Designing a minibinder against a peptidase inhibitor I78 family protein

How does a small protein cover a surface that is both oily and charged? This site on a peptidase inhibitor I78 family protein mixes aromatic and aliphatic side chains with arginine, lysine and glutamate, spread mostly over loops and strands. A binder has to shield the nonpolar parts from water while offering partners to any polar groups it buries.

The target sequence, which may be one domain of the protein, is: MAPTQGSQDTPDRYVGLDAESAERQAHDRGWSTVRQLPPGAIITMEYRAGRLNFEVRDGTVTRAWKG

The starting design, an 85-residue minibinder, is: SNNAYYFDFSKLKKILAKGDSLRIALKKLEKHVKKNVNMDEGGMSELMEAVFDETLPPSMSEKLKDEAMEVIFPYLAYLQAKLRQ

Modelled complex:
């Protein structure tokens, strides 16, 4: 049985990767949803289990966090 | 005005009843929010992960931890916004 959804993953592993490649890898590792955001995006504060968030600058992941 | 900003505590009360460790984690999280009322979503997520890792038993199901995250996070966002007044 594959590992459970994303909870066993470490978001920091995606920092520095090409965002498109990072999203594919994240789905392969069990994340249900990837949300990519520009730097300084204004968003409603929320946590969604199974979602991985990337801050993306010039196509590269600069921050990553669960929720 | 009290009428402008309601928070529904029912889900929070229900989740906290599922374990003492969740109540302890919430108290730690409230202390952190009281010291820093300007966390963004990423910062608050990182804080919650750290406190849960420190406080919750490894035997707690991932499903319960996920449910607790989804319930506690909006409460902490509400608390942060309230304290900024």
């Amino acid at each position: 049985m594959a590992p459970t959804q994303g909870s066993q993953d470490t978001p920091d592993r995606y920092v520095g990767l090409d965002a498109e490649s990072a999203e594919r890898q994240a789905h392969d590792r069990g994340w249900s949803t990837v949300r990519q955001l520009p730097p300084g995006a204004i968003i409603t504060m929320e946590y969604r289990a199974g979602r991985l968030n990337f801050e993306v600058r010039d196509g590269t992941v600069t921050r990553a966090w669960k929720g | 005005s009290n009428n402008a900003y309601y928070f529904d505590f029912s889900k929070l009360k229900k989740i906290l009843a599922k374990g003492d460790s969740l109540r302890i984690a919430l108290k730690k999280l409230e202390k952190h929010v009281k010291k820093n009322v300007n966390m963004d979503e990423g910062g608050m997520s990182e804080l919650m992960e750290a406190v849960f890792d420190e406080t919750l038993p490894p035997s707690m199901s991932e499903k319960l931890k996920d449910e607790a995250m989804e319930v506690i996070f909006p409460y902490l966002a509400y608390l942060q916004a309230k304290l900024r007044q």

All structures and outcomes here are computed predictions, and none has been tested by experiment. Each candidate makes one or more replacements in the template, meaning the best design so far, and is compared with it.

1. What does E70S do in the binder's fourth helix? It gives a predicted loss. Binder E70 lies against target Y47 and R48 and forms a hydrogen bond with the backbone of target A49, whereas serine only grazes Y47 and A49. Serine can form hydrogen bonds too, but it is probably too short to do so across this gap.

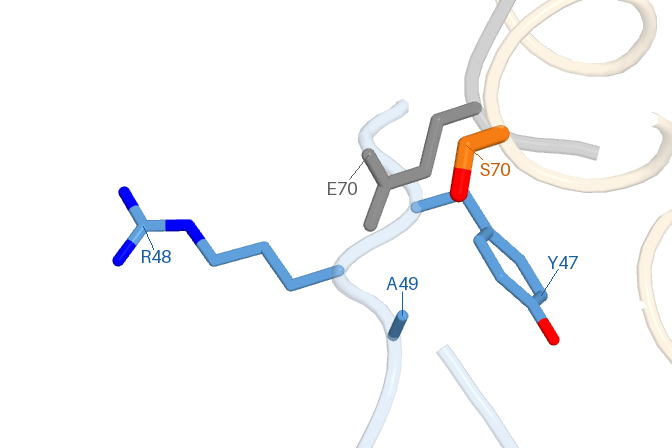
Binder replacement E70S is shown with the old side chain in gray, the new one in orange, and target Y47, R48 and A49 in blue. The close-ups each come from a single predicted structure, whose polar contacts are dashed; the description keeps to bonds found in a majority of the models.

2. How does E41D + E62D fare, shortening an acid in each of helices 3 and 4? The calculation strongly disfavors it. Binder E41 has a salt bridge to target R35 and rests against target I43, and aspartate trades these for a hydrogen bond to target T44. Binder position 62 loses its faint contact with target S7. The lost salt bridge is a plausible cause, but this candidate cannot separate the replacements.

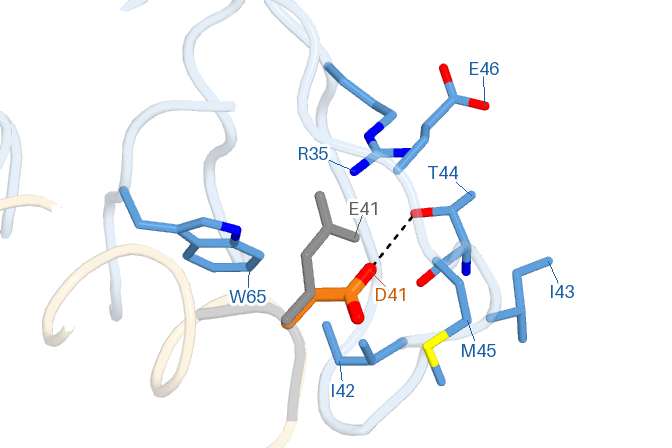
Binder E41D is shown among target R35, I42, I43, T44, M45, E46 and W65.

3. What happens when S45D adds a charge to helix 3? The predicted effect is strongly negative. Binder S45 sits against target W65 and forms a hydrogen bond with the backbone of target K66. With aspartate, no reliable bound arrangement emerges. A larger, charged group may fit poorly here and be costly to remove from water.

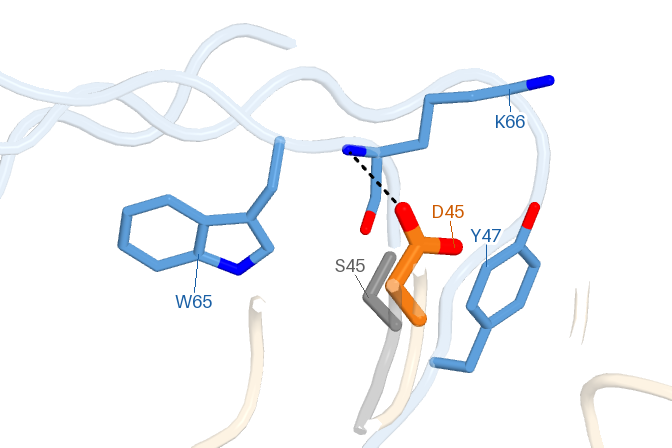
Binder S45D appears beside target Y47, W65 and K66.

4. How does M44V, a nonpolar exchange in helix 3, turn out? It is predicted to be harmful. Binder M44 leans on target M45, while valine keeps no lasting contact with the target. Binder E41 now touches that methionine, but this apparently does not make up for the reach of a long, flexible side chain.

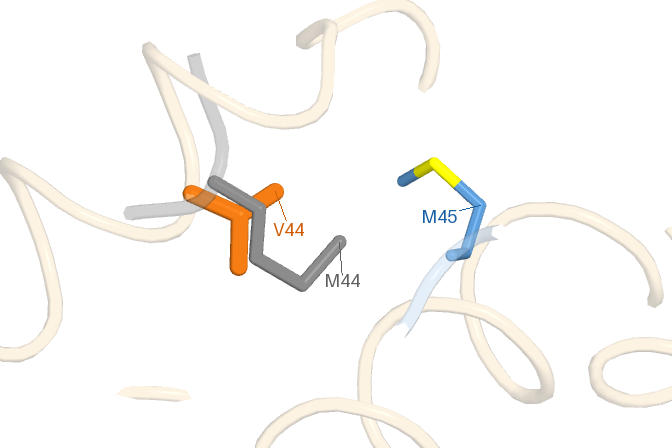
Binder M44V is drawn with target M45.

5. What comes of D40Y + M69V, in the loop before helix 3 and in helix 4? The result is a large predicted loss. Binder D40 gives up its salt bridge to target R63, and the tyrosine lies against target R63 and W65 instead. Valine at binder position 69 still touches target Y47, as methionine does. Elsewhere, binder E41 shifts from target I43 to M45, and binder E49 stops resting on target K66. Losing the charge pair may matter, though either replacement could be responsible.

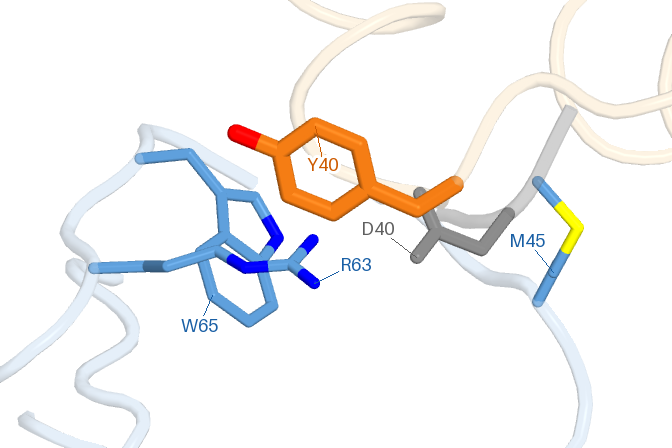
Binder D40Y is shown near target M45, R63 and W65.

6. What if E70D keeps the charge at position 70 but shortens the side chain? This is strongly disfavored by the calculation. Aspartate only brushes target Y47, without glutamate's close contact with target Y47 and R48 or its hydrogen bond to the A49 backbone. Together with E70S, this suggests that length matters in this template and that charge alone is insufficient.

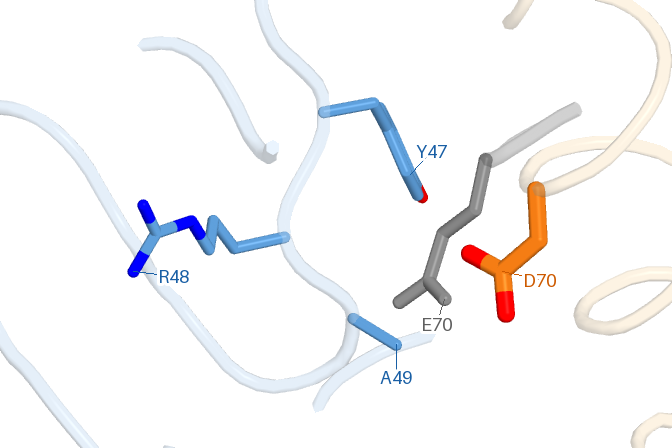
Binder E70D appears with target Y47, R48 and A49.

7. What does E41D do by itself? Its predicted effect is negative. Binder D41 still touches target I43 but has no salt bridge to target R35, presumably for lack of reach. Binder M44 also loses target M45, and binder E46 comes near the like charge of target D12. The loss is smaller than in candidate 2, suggesting that E62D adds a cost there.

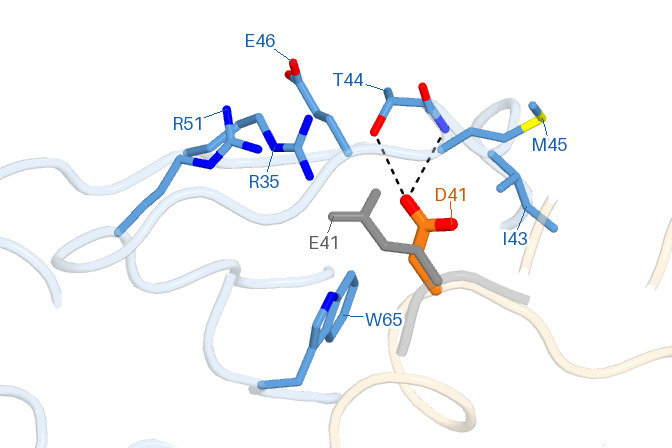
Binder E41D is drawn with target residues including R35, I43, M45 and W65.

8. How does E46D + E62Q, in helices 3 and 4, compare? It is favored by the calculation and becomes the template. Binder position 46 stays marginal, skimming target W65 in place of A64. At binder position 62, neutral glutamine settles against target S7, which glutamate hardly reaches. That closer fit may explain the gain, but neither replacement is tested alone.

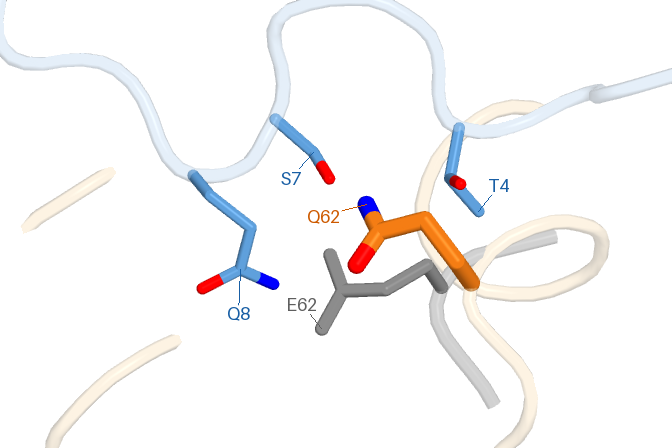
Binder E62Q is shown beside target T4, S7 and Q8.

9. With E46D + E62Q carried forward, what does the loop replacement D40T do? It brings a predicted loss. The salt bridge from binder D40 to target R63 gives way to glancing contacts with target M45 and R63, and binder S45 no longer rests on target W65. Both threonine and the earlier tyrosine remove the negative charge, so the arginine probably prefers an acidic partner.

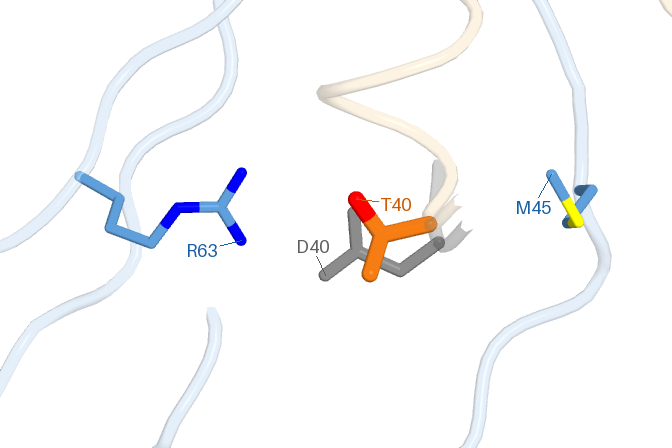
Binder D40T appears near target M45 and R63.

10. What follows when S45L puts a nonpolar side chain in helix 3? It is predicted to be very harmful. Serine fits against target W65 and bonds to the target K66 backbone, but the leucine candidate cannot be placed on the target with confidence. Since aspartate fares similarly, the position seems to need serine's small size, its hydroxyl, or both.

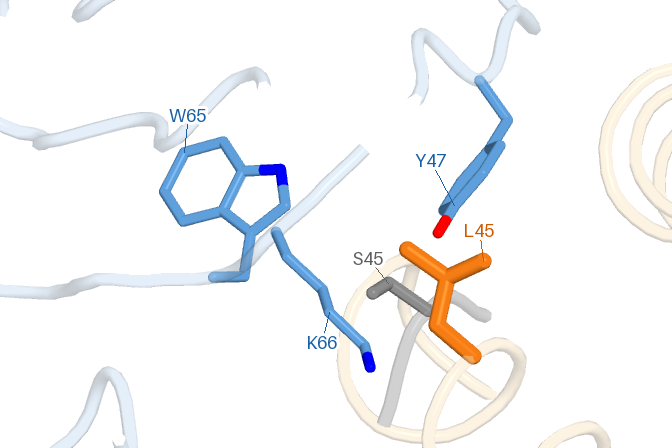
Binder S45L is drawn with target Y47, W65 and K66.

11. What is the effect of K63H + D66T in helix 4? A large loss is predicted. Binder position 63 has no persistent target contact with either side chain, and position 66 touches target A49 before and after. Binder M48 gains contact with target Y47, but binder Q62 leaves target S7 and binder E70 leaves target R48. The helix may sit differently, although the contacts at the replaced positions do not explain the loss.

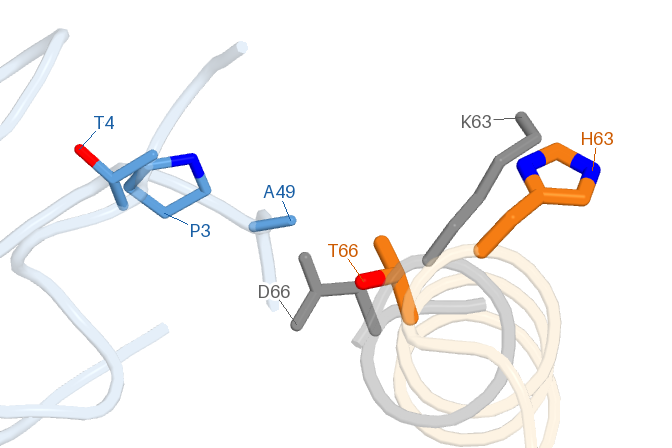
Binder K63H + D66T is shown with target P3, T4 and A49.

12. Where does E41N + K63Y, in helices 3 and 4, lead? The predicted effect is strongly negative. In the current template, binder E41 pairs with target R35, touches target I43, and forms hydrogen bonds with target W65 and the target E46 backbone. Binder K63 makes no lasting contact. The candidate's bound position is too uncertain to assign contacts. A shorter, neutral asparagine would be expected to weaken the E41 network, but the tyrosine may contribute too.

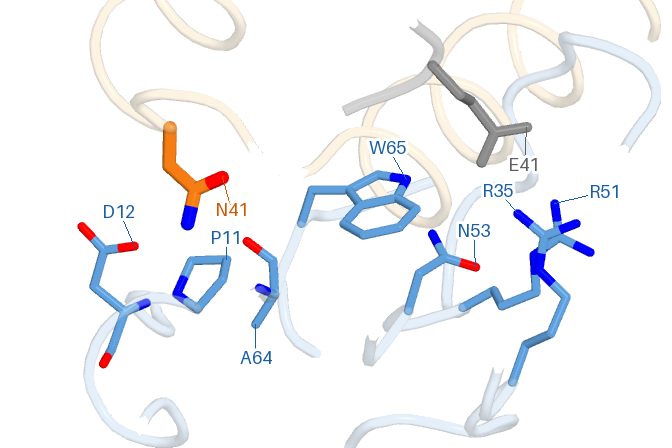
Binder E41N, laid onto the template's pose, is shown with target residues including R35, R51, N53 and W65.

13. What does a positive charge from M69K do in helix 4? It yields a predicted gain, and the template now carries it. Lysine lies against target Y47 as methionine does, and binder M48 gains contact with the same tyrosine. Lysine's long hydrocarbon stem may stand in for methionine while its charge interacts with the ring or with nearby binder acids. The M48 contact also appears in candidate 11, so it does not guarantee a gain.

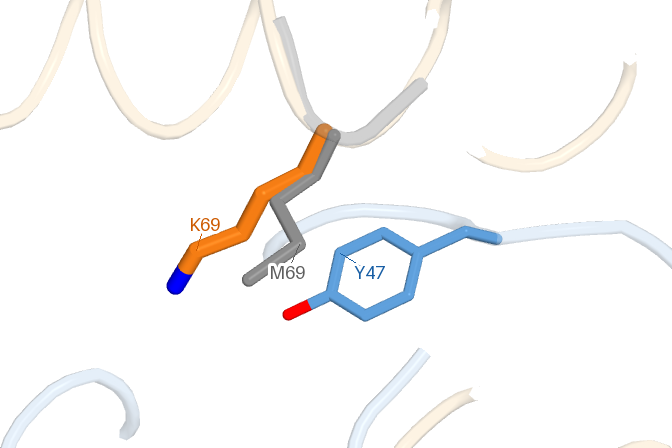
Binder M69K appears beside target Y47.

14. How does the calculation treat Q62R + K69E, both in helix 4? It disfavors the pair. Binder R62 touches target Q5 in place of S7. Binder E69 stays against target Y47 and adds a hydrogen bond to it, while binder E70 gains contact with target A49. These contacts do not readily explain the loss. Leaving S7 or crowding another acid among binder D66 and E70 could each carry a cost.

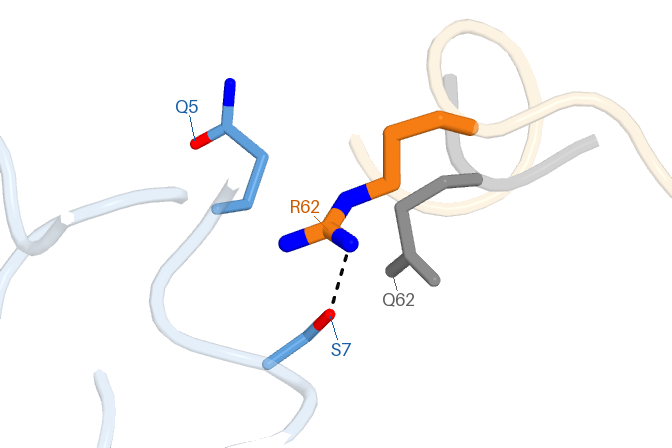
Binder Q62R is drawn with target Q5 and S7.

15. What results when E49Y brings an aromatic ring to helix 3? The predicted loss is large. Binder E49 forms a hydrogen bond with target Y47 and lies along target K66, whereas tyrosine leaves no dependable model of the complex. The ring may be too bulky, and it removes a negative charge next to the lysine.

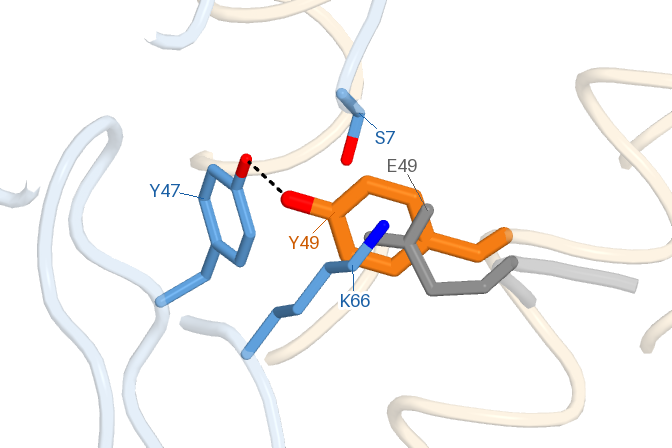
Binder E49Y is shown near target S7, Y47 and K66.

16. How does G42K + E70D, in helices 3 and 4, fare? It is predicted to be roughly neutral, and the template stays as it is. Binder G42 scarcely meets target R63 and W65, while lysine lies against both. Binder D70 keeps the hydrogen bond to the target A49 backbone but loses the close fit with Y47 and R48, and binder S45 shifts from target W65 to Y47. Since E70D alone is a large predicted loss in candidate 6, G42K may compensate, though the template has also changed since then.

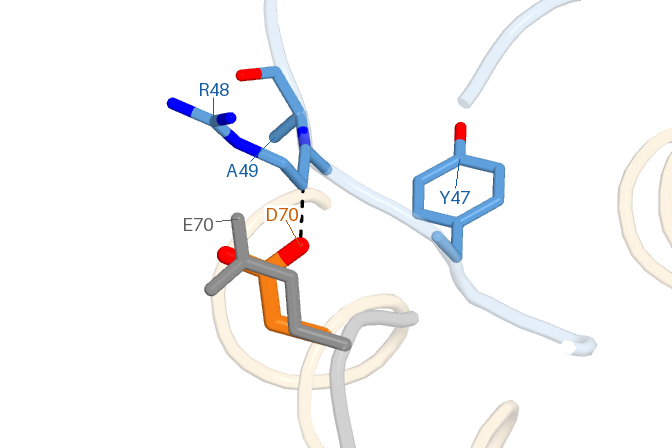
Binder E70D is pictured alongside target Y47, R48 and A49.

The best design overall is candidate 13, which carries E46D + E62Q + M69K. The calculation strongly favors it over the start and models its interface with confidence.

Its sequence is: SNNAYYFDFSKLKKILAKGDSLRIALKKLEKHVKKNVNMDEGGMSDLMEAVFDETLPPSMSQKLKDEAKEVIFPYLAYLQAKLRQ

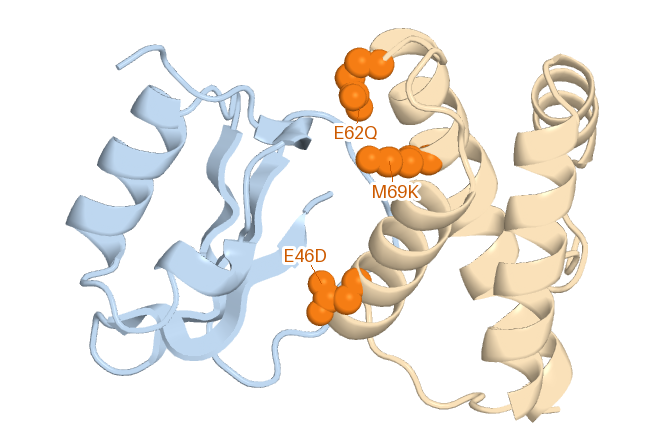
The whole final complex is shown with the target in pale blue, the binder in pale orange, and the side chains that differ from the start as orange spheres.

What does this target want from a binder? The predictions favor acids of the right length facing its basic residues: binder D40 at target R63, binder E41 at target R35, and binder E49 beside target K66 and Y47. They favor a small serine at binder position 45, against target W65 and the K66 backbone. Glutamate is preferred at binder position 70, where it reaches the target loop from Y47 to A49.

Around these polar contacts, the favored design covers target M45 with nonpolar binder M44, F73 and A77, and target Y47 with binder M48, K69 and F73. Of these positions, only 44 and 69 are varied, and the predictions prefer a long side chain at each, methionine and lysine respectively. Binder D46 and Q62 are supported only as a pair.

The predictions argue against enlarging binder S45, putting tyrosine at 49, removing the charge at 40, shortening 41 or 44, and combining K63H + D66T. Shortening position 70 is tolerated only in the candidate that also has G42K. Keeping a residue's charge or adding a contact does not by itself ensure a predicted gain.